Designing a minibinder against an AsnC family regulator

How can a small protein hold a surface where greasy side chains lie among charged ones? Burying the first kind pays, but burying the second costs energy unless a partner replaces the water they lose. That was the problem posed by this AsnC family transcriptional regulator from Cellvibrionales.

The target sequence, possibly one domain of the protein, was MPGKDLDDALLQHLQQNARVTIAQLSRRLAVSRSTVTDRIERLEQRGIIRGYTVVLGEEATRRRVRAHIMVNVSTGQSSSLIRELRRMSSILRAYAVSGIYDLIVVAEADSTEDLDEVLDRVRELDGVESTLTSVVLSTKFER

The 63-residue starting binder was MRYRYLIMREYVDEERNEVTLILEYYDRDGRLRGILRGPMDRDDDEARRIFLELAERALRKLQ

Backbone model:
């Protein structure tokens, strides 16, 4: 149990700030620097930490637009549709959901022009019966 | 895919000072193939601009 608690605490700190230093983690968690280093390396080796990324600010993403596309899928076509969506770089993620729609697809593009093309492409894919798209007009907060 | 016609709708909630813009896409058979939905504060000019840019592009693609 103690090792799992340490791993969870490390993950929490790293998710909040991936640039936190080994020294800071060592102090905050009251363990040696070598322990922190070894645990992080183990989490990476096990695939618990798959990678690191950056969150871009407004200057770098000005005019980027995001949309959530709710999709109804023809019977028996989910797997092929997911495969096609996975090939589209503007599709960030897709969820199978409960309710009156089958999928929620999250798309992001550099402009409304590009987003419009993504929306058209999604509506044209085999297996898509209909879509309802909510364009993100502003982000109220993000954790 | 090209659409035969589009329908633009506006739903206003005056109590909350909100509006929802809706663009509906219909194919050659008259089947509803897609909906673009944009809920926003009634005075949010940037939100309105984003929605209308998408709507304008859709209008240019009518067959």
């Amino acid at each position: 149990m103690p090792g799992k608690d340490l791993d969870d605490a490390l993950l929490q700190h790293l998710q909040q700030n991936a640039r936190v230093t080994i020294a800071q983690l060592s102090r905050r968690l009251a363990v040696s620097r070598s322990t922190v280093t070894d645990r992080i390396e183990r989490l990476e080796q096990r695939g618990i930490i798959r990678g690191y990324t950056v969150v871009l600010g407004e200057e770098a993403t000005r005019r980027r637009v995001r949309a959530h596309i709710m999709v109804n899928v023809s019977t028996g076509q989910s797997s092929s549709l997911i495969r096609e969506l996975r090939r589209m770089s503007s599709i960030l993620r897709a969820y199978a959901v409960s309710g009156i729609y089958d999928l929620i697809v999250v798309a992001e593009a550099d402009s409304t022009e590009d987003l419009d093309e993504v929306l058209d492409r999604v509506r044209e894919l085999d297996g898509v019966e209909s879509t309802l798209t909510s364009v993100v007009l502003s982000t109220k907060f993000e954790r | 895919m090209r659409y035969r016609y589009l329908i633009m709708r506006e739903y206003v909630d005056e109590e909350r000072n909100e509006v929802t813009l809706i663009l509906e896409y219909y194919d050659r058979d008259g089947r509803l193939r897609g909906i673009l939905r944009g809920p926003m504060d009634r005075d949010d000019d940037e939100a309105r601009r984003i929605f209308l840019e998408l709507a304008e592009r859709a209008l240019r693609k009518l067959q």

Every structure and binding effect here was calculated, and only experiments could confirm them. Each variant was made from the best design so far, which we will call the template, and all substitutions were in the binder.

We begin with Arg37Glu, in the binder's third strand, and Glu53Gln, in its helix. The starting design had no reliable placement on the target, so neither old residue had known contacts. Predicted affinity roughly matched the template's. The variant found no convincing position either, and was set aside.

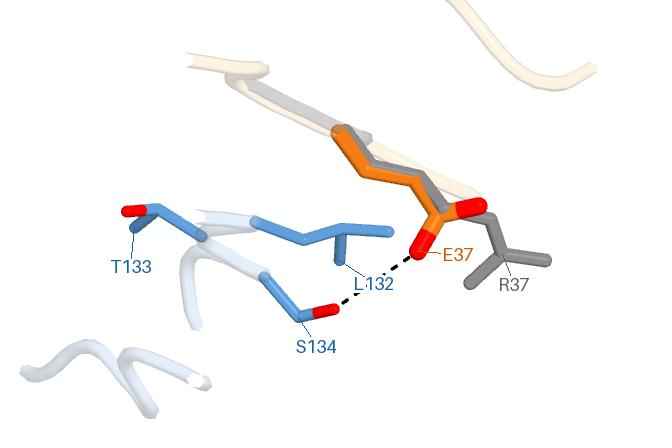
Arg37Glu with target Leu132, Thr133 and Ser134, the old side chain in gray, the new in orange and target residues in blue. The close-ups each come from a single predicted structure, whose polar contacts are dashed; the text goes by what most predictions agree on, which may be fewer bonds.

Gly34Tyr, also in the third strand, came with Glu53Arg, again with no contacts to go on. For this binder, the pair was predicted to hinder binding. With the complex still unresolved, no contact explained why, and the template stayed.

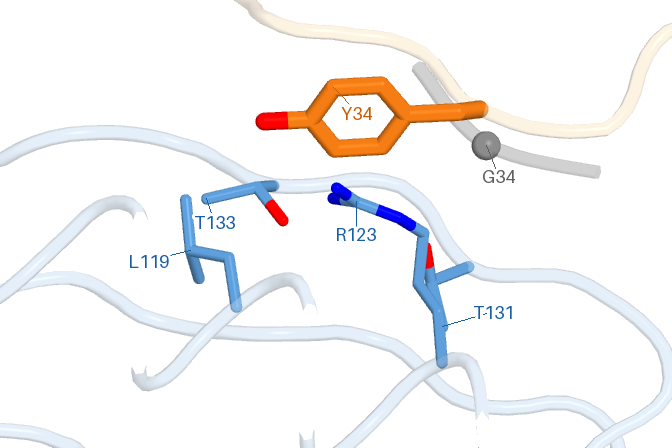
Gly34Tyr with target Leu119, Arg123, Thr131 and Thr133.

Ile22Val in the second strand was combined with Arg37Leu and Pro39Val in the third, all without established partners. The modelled grip was tighter than before, and this variant became the template. A well-defined complex appeared. Leu37 packed against target Leu132 and formed backbone hydrogen bonds with target Thr133 and Val135, as strands do in a sheet. Val39 grazed target Leu137, while Val22 made no lasting contact. Leucine plausibly suited its oily neighbor, and removing proline may have regularized the strand, but no substitution was tested alone.

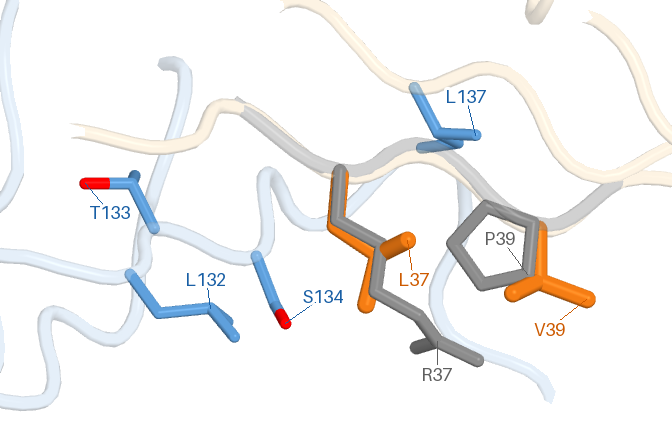
Arg37Leu and Pro39Val with target Leu132, Thr133, Ser134 and Leu137.

Gly34Tyr was then joined by Ala47Glu and Ile50Leu. Gly34 had brushed target Arg123 and Thr131, and both helix residues had rested on target Leu137. Computed affinity fell sharply, and the variant was dropped. Its placement became uncertain. A ring crowding the strand or a charge beside leucine could have been responsible.

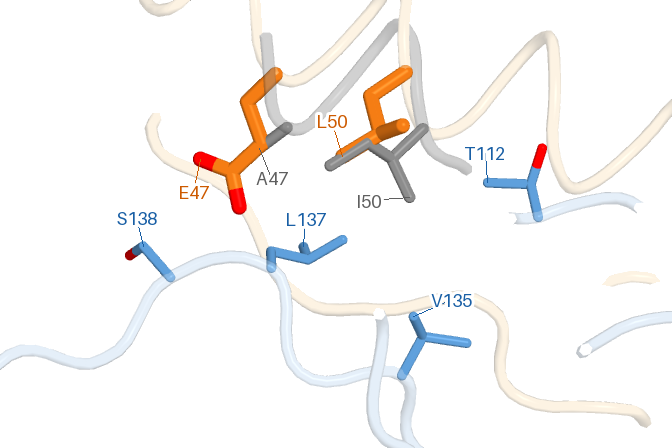
Ile50Leu and Ala47Glu, overlaid on the earlier pose, with target Thr112, Val135, Leu137 and Ser138.

Glu53Tyr replaced a helix residue that hydrogen-bonded to target Thr112. It was about neutral for predicted binding, so Glu53 stayed. The tyrosine lay against target Thr112 and Glu113. Binder Arg57 gained a salt bridge to target Asp116, while binder Leu36 lost its packing on target Val135. Gains and losses apparently balanced.

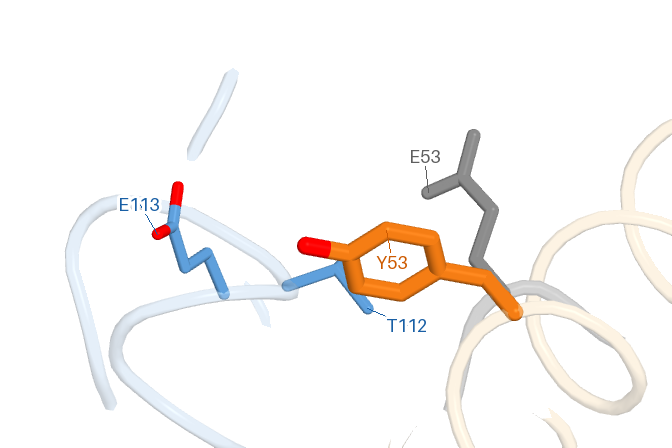
Glu53Tyr with target Thr112 and Glu113.

Gly34Gln, Ile35Phe and Leu54Tyr were made together. Beside the lightly touching glycine, Ile35 had paired its backbone with target Thr131 and Thr133 and packed on target Leu132. Leu54 had nestled among target Thr112, Leu115, Asp116 and Val135. The expected grip was far looser, and the template stood. No dependable complex remained. All three residues had grown, which suggested crowding without identifying a culprit.

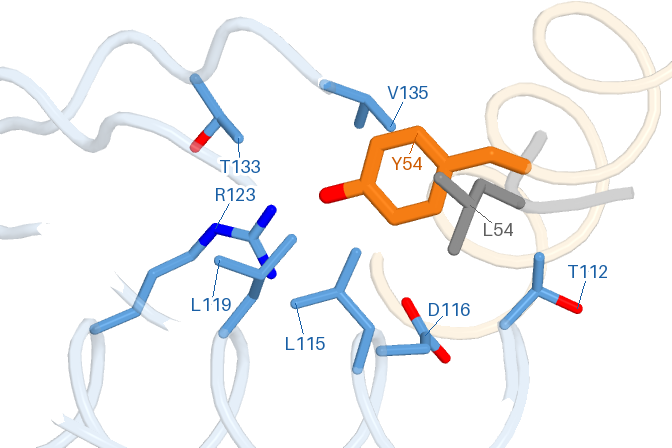
Leu54Tyr with target Thr112, Leu115, Asp116 and Val135.

Ala47Gly removed a methyl group that packed on target Leu137. Predicted affinity was essentially unchanged, and alanine was retained. Glycine only skimmed that leucine, so the methyl's contribution was probably small.

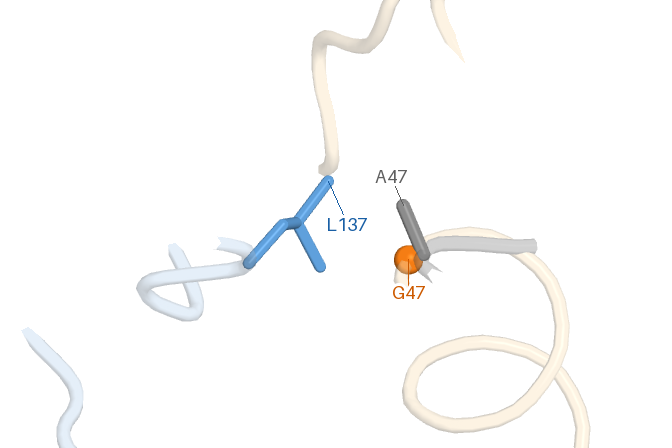
Ala47Gly with target Leu137.

Met1Ser altered the binder's first residue, which lay against target Asp120 and Glu124 and made a backbone hydrogen bond to the latter. It was computed to be about neutral for binding and was not adopted. Serine held no persistent contact, suggesting that this chain end bore little load.

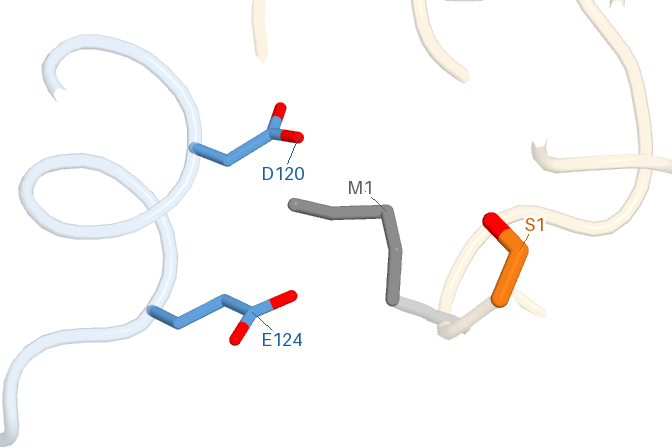
Met1Ser with target Asp120 and Glu124.

Ile50Arg changed another helix residue that rested on target Leu137. The modelled grip was looser, and isoleucine stayed. The binder no longer settled into a clear position, probably because a long, charged side chain was a poor partner for that hydrophobic spot.

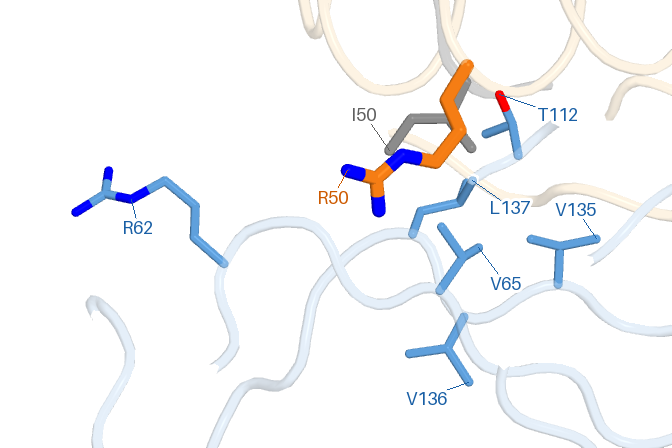
Ile50Arg with target Arg62, Val65, Val135 and Leu137.

Gly34Glu put an acid where glycine had just reached target Arg123 and Thr131. Predicted affinity decreased greatly, and the variant was discarded. It had no trustworthy placement. Evidently a nearby opposite charge was not enough to make glutamate fit.

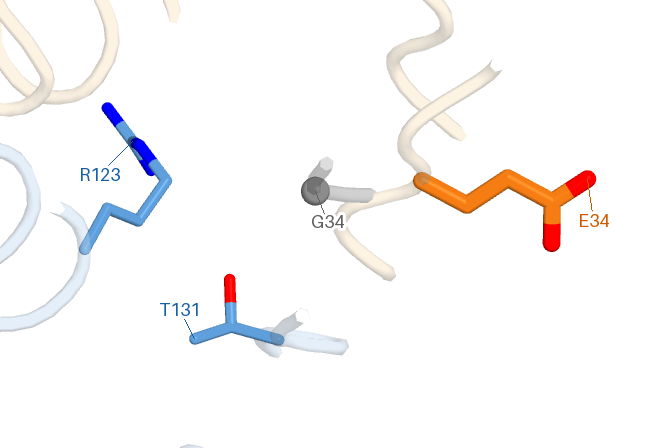
Gly34Glu, overlaid on the earlier pose, with target Arg123 and Thr131.

Gly34Asp put the shorter acid at the same spot, by target Arg123 and Thr131. For this binder, it was predicted to help binding, and it entered the template. Asp34 packed against Arg123 and hydrogen-bonded to both the backbone and the side chain of Thr131, although binder Arg33 lost a bond to the backbone of target Val128. One methylene shorter than glutamate, aspartate seemingly held its carboxylate at the right distance for the threonine.

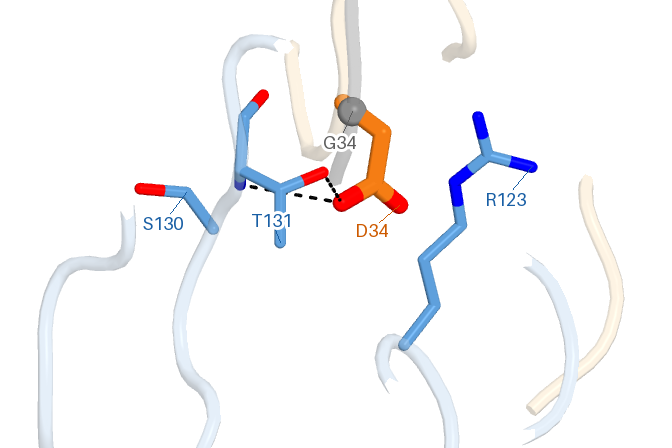
Gly34Asp with target Arg123, Ser130 and Thr131.

Tyr3Glu changed a loop residue that only glanced off target Arg123. The computed grip was much looser, so tyrosine remained. The complex lost its definition, which so faint a contact did not explain. Perhaps the ring supported the binder's own fold.

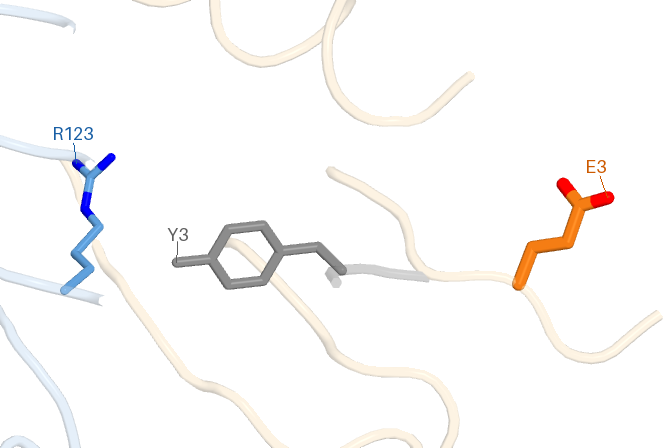
Tyr3Glu, overlaid on the earlier pose, with target Arg123.

Tyr25Met was paired with Leu62Val. Tyr25, in the second strand, had packed on target Arg123, whereas Leu62, near the binder's end, had no regular partner. Predicted affinity increased greatly, and both were carried forward. Met25 still packed on Arg123, and Val62 stayed clear of the target. Binder Arg33, however, gained hydrogen bonds to the backbone of target Arg123 and Val128 and packed on target Glu129. Flexible methionine may have let Arg33 settle in, though the two substitutions were never separated.

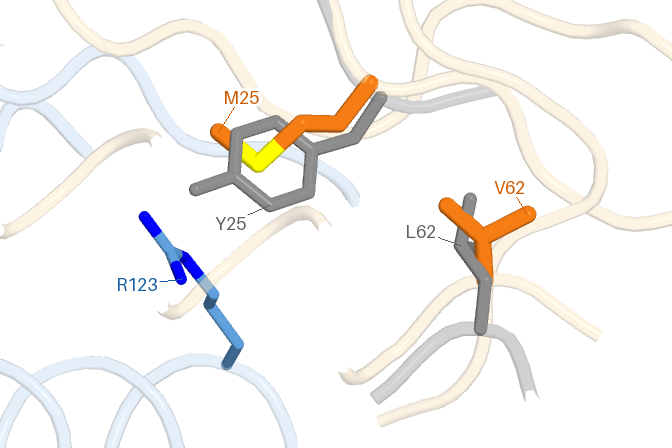
Tyr25Met and Leu62Val, with target Arg123 drawn.

Val39Ile enlarged a strand residue at the fringe of target Leu137. It was about neutral for modelled binding, and valine was kept. Isoleucine touched just as lightly, so the extra carbon apparently found little to bury.

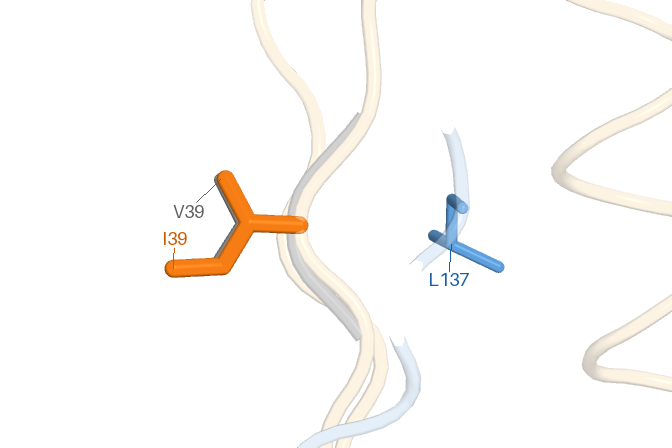
Val39Ile with target Leu137.

Asp34Leu came with Ala47Leu. In this template Asp34 had a salt bridge to target Arg123 as well as its bonds to target Thr131, and Ala47 sat on target Leu137. The expected grip was far looser, and neither was retained. No reliable arrangement emerged. Leucine could not replace aspartate's polar bonds, a likely cost, but added bulk at position 47 may also have mattered.

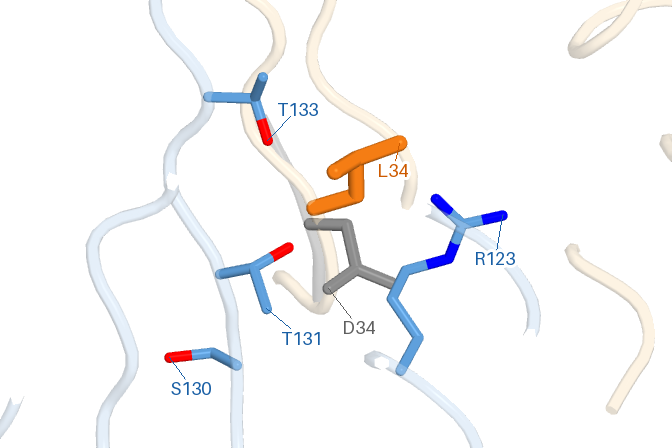
Asp34Leu with target Arg123, Ser130, Thr131 and Thr133.

Met1Ser returned with Arg42Met, in a loop, and Leu59Glu, in the helix. Of the old residues only Met1 had a steady contact, its backbone bond to target Glu124. Computed affinity decreased, leaving the template in place. None of the new residues engaged the target, and binder Arg33 lost its contacts with target Arg123, Val128 and Glu129. Since Met1Ser had been neutral on an earlier template, the other two may have acted indirectly, but the cause was unclear.

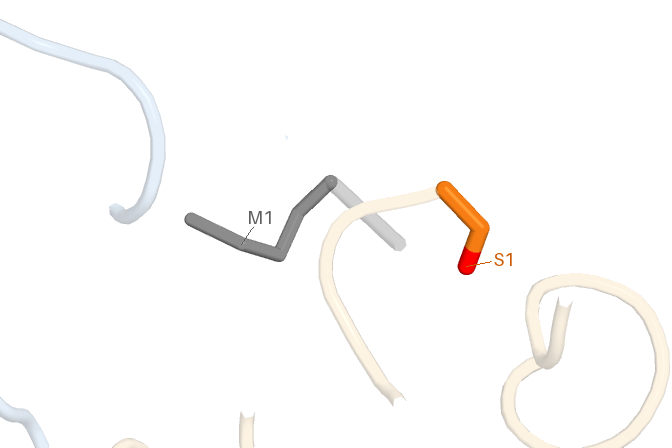
Met1Ser, with the old binder overlaid on the new pose and no target residue near enough to draw.

Asp34Glu lengthened the acid that engaged target Arg123 and Thr131. It was predicted to hinder binding severely, and aspartate stayed. Glu34 kept the packing and salt bridge with Arg123 but lost both bonds to Thr131. Binder Tyr3 gained a hydrogen bond to that arginine, while binder Met25 left it and binder Arg33 lost its bonds to the backbone of target Arg123 and Val128. As with Gly34Glu, the charge seemed suitable and the reach too long.

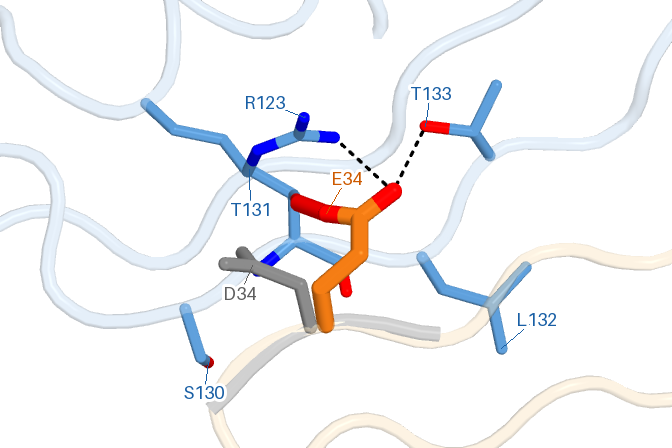
Asp34Glu with target Arg123, Ser130, Thr131 and Thr133.

Ile50Val trimmed a side chain packed on target Leu137. The modelled grip was hardly tighter or looser, and Ile50 remained. Valine preserved the packing, probably because it too is branched and nonpolar. Binder Asp34 lost its salt bridge to target Arg123, a further hint that this bridge was not aspartate's main contribution.

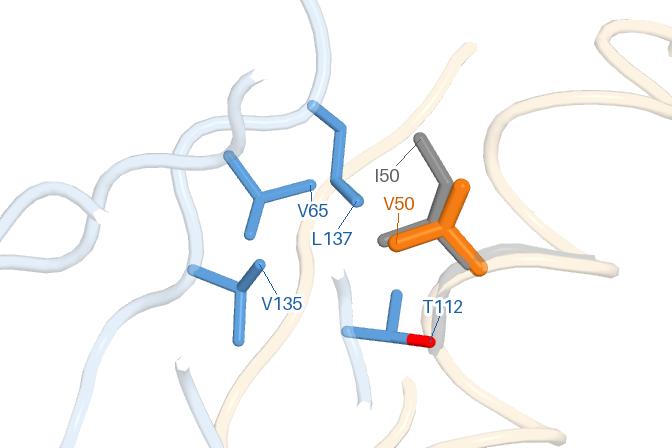
Ile50Val with target Val65, Thr112, Val135 and Leu137.

Tyr3Trp was combined with Glu46Tyr. Tyr3 had brushed target Arg123, and Glu46, in the helix, had no stable contact. Predicted affinity fell steeply, and the variant was set aside. Trp3 and binder Met1 now packed on Arg123, while Tyr46 grazed target Arg62 and Leu137. Binder Asp34 packed on target Thr131 but lost its bond to that residue's backbone. Binder Met25 came off Arg123, and binder Lys61 lost its packing on target Asp120. The larger ring may have disturbed this network, though Glu46Tyr could have shared the blame.

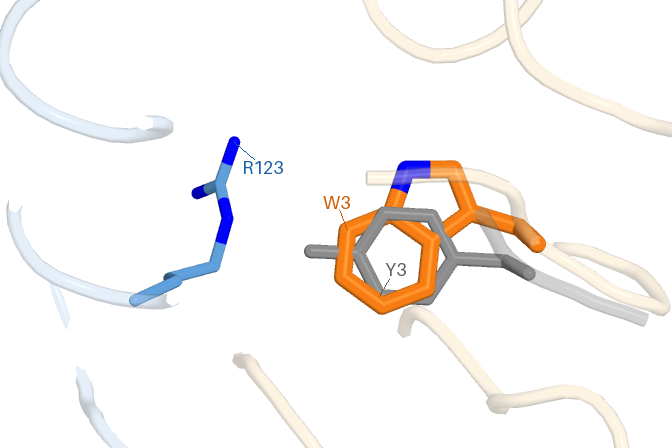
Tyr3Trp with target Arg123.

The best design overall was therefore the template carrying Ile22Val, Tyr25Met, Gly34Asp, Arg37Leu, Pro39Val and Leu62Val. It was predicted to bind far better than the start, with a confidently modelled interface.

Its sequence was MRYRYLIMREYVDEERNEVTLVLEMYDRDGRLRDILLGVMDRDDDEARRIFLELAERALRKVQ

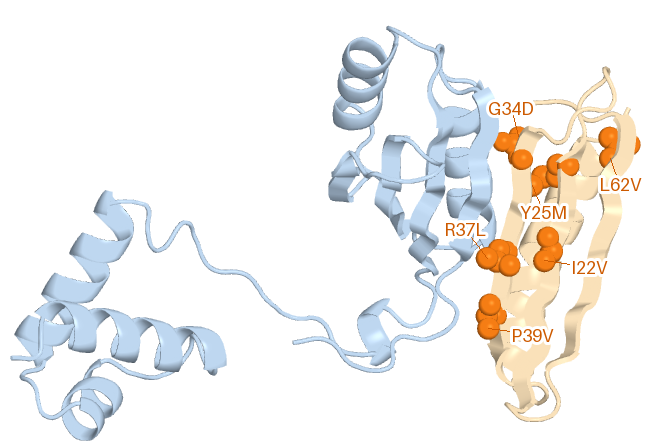
The final complex, with the target in pale blue, the binder in pale orange and side chains that differ from the start as orange spheres.

So what did this target want? The predictions favored a binder strand whose residues 33, 35 and 37 paired backbones with target Thr131, Thr133 and Val135. Aliphatic side chains covered the surface alongside: binder Ile35 and Leu37 on target Leu132, binder Leu36 and Leu54 on target Val135, and binder Met40, Ala47 and Ile50 on target Leu137. Position 50 accepted isoleucine or valine, and position 47 alanine or glycine.

At the polar end, the predictions favored aspartate at binder position 34, bonded to target Thr131, with binder Met25 against target Arg123 and binder Arg33 bonded to the nearby target backbone. Basic residues on the binder's helix met the target's acids, Arg57 pairing with Glu113 and Lys61 with Asp116 and Asp120, though neither was varied. Binder positions 1, 39 and 53 tolerated the single substitutions tried.

The predictions argued against glutamate at binder position 34, arginine at 50 and glutamate at 3. Larger residues at 3, 34, 35, 47 and 54 also fared poorly in combinations, where individual blame remained uncertain. Overall, they favored a paired strand flanked by modest hydrophobic side chains, with polar groups of the right length as well as the right charge.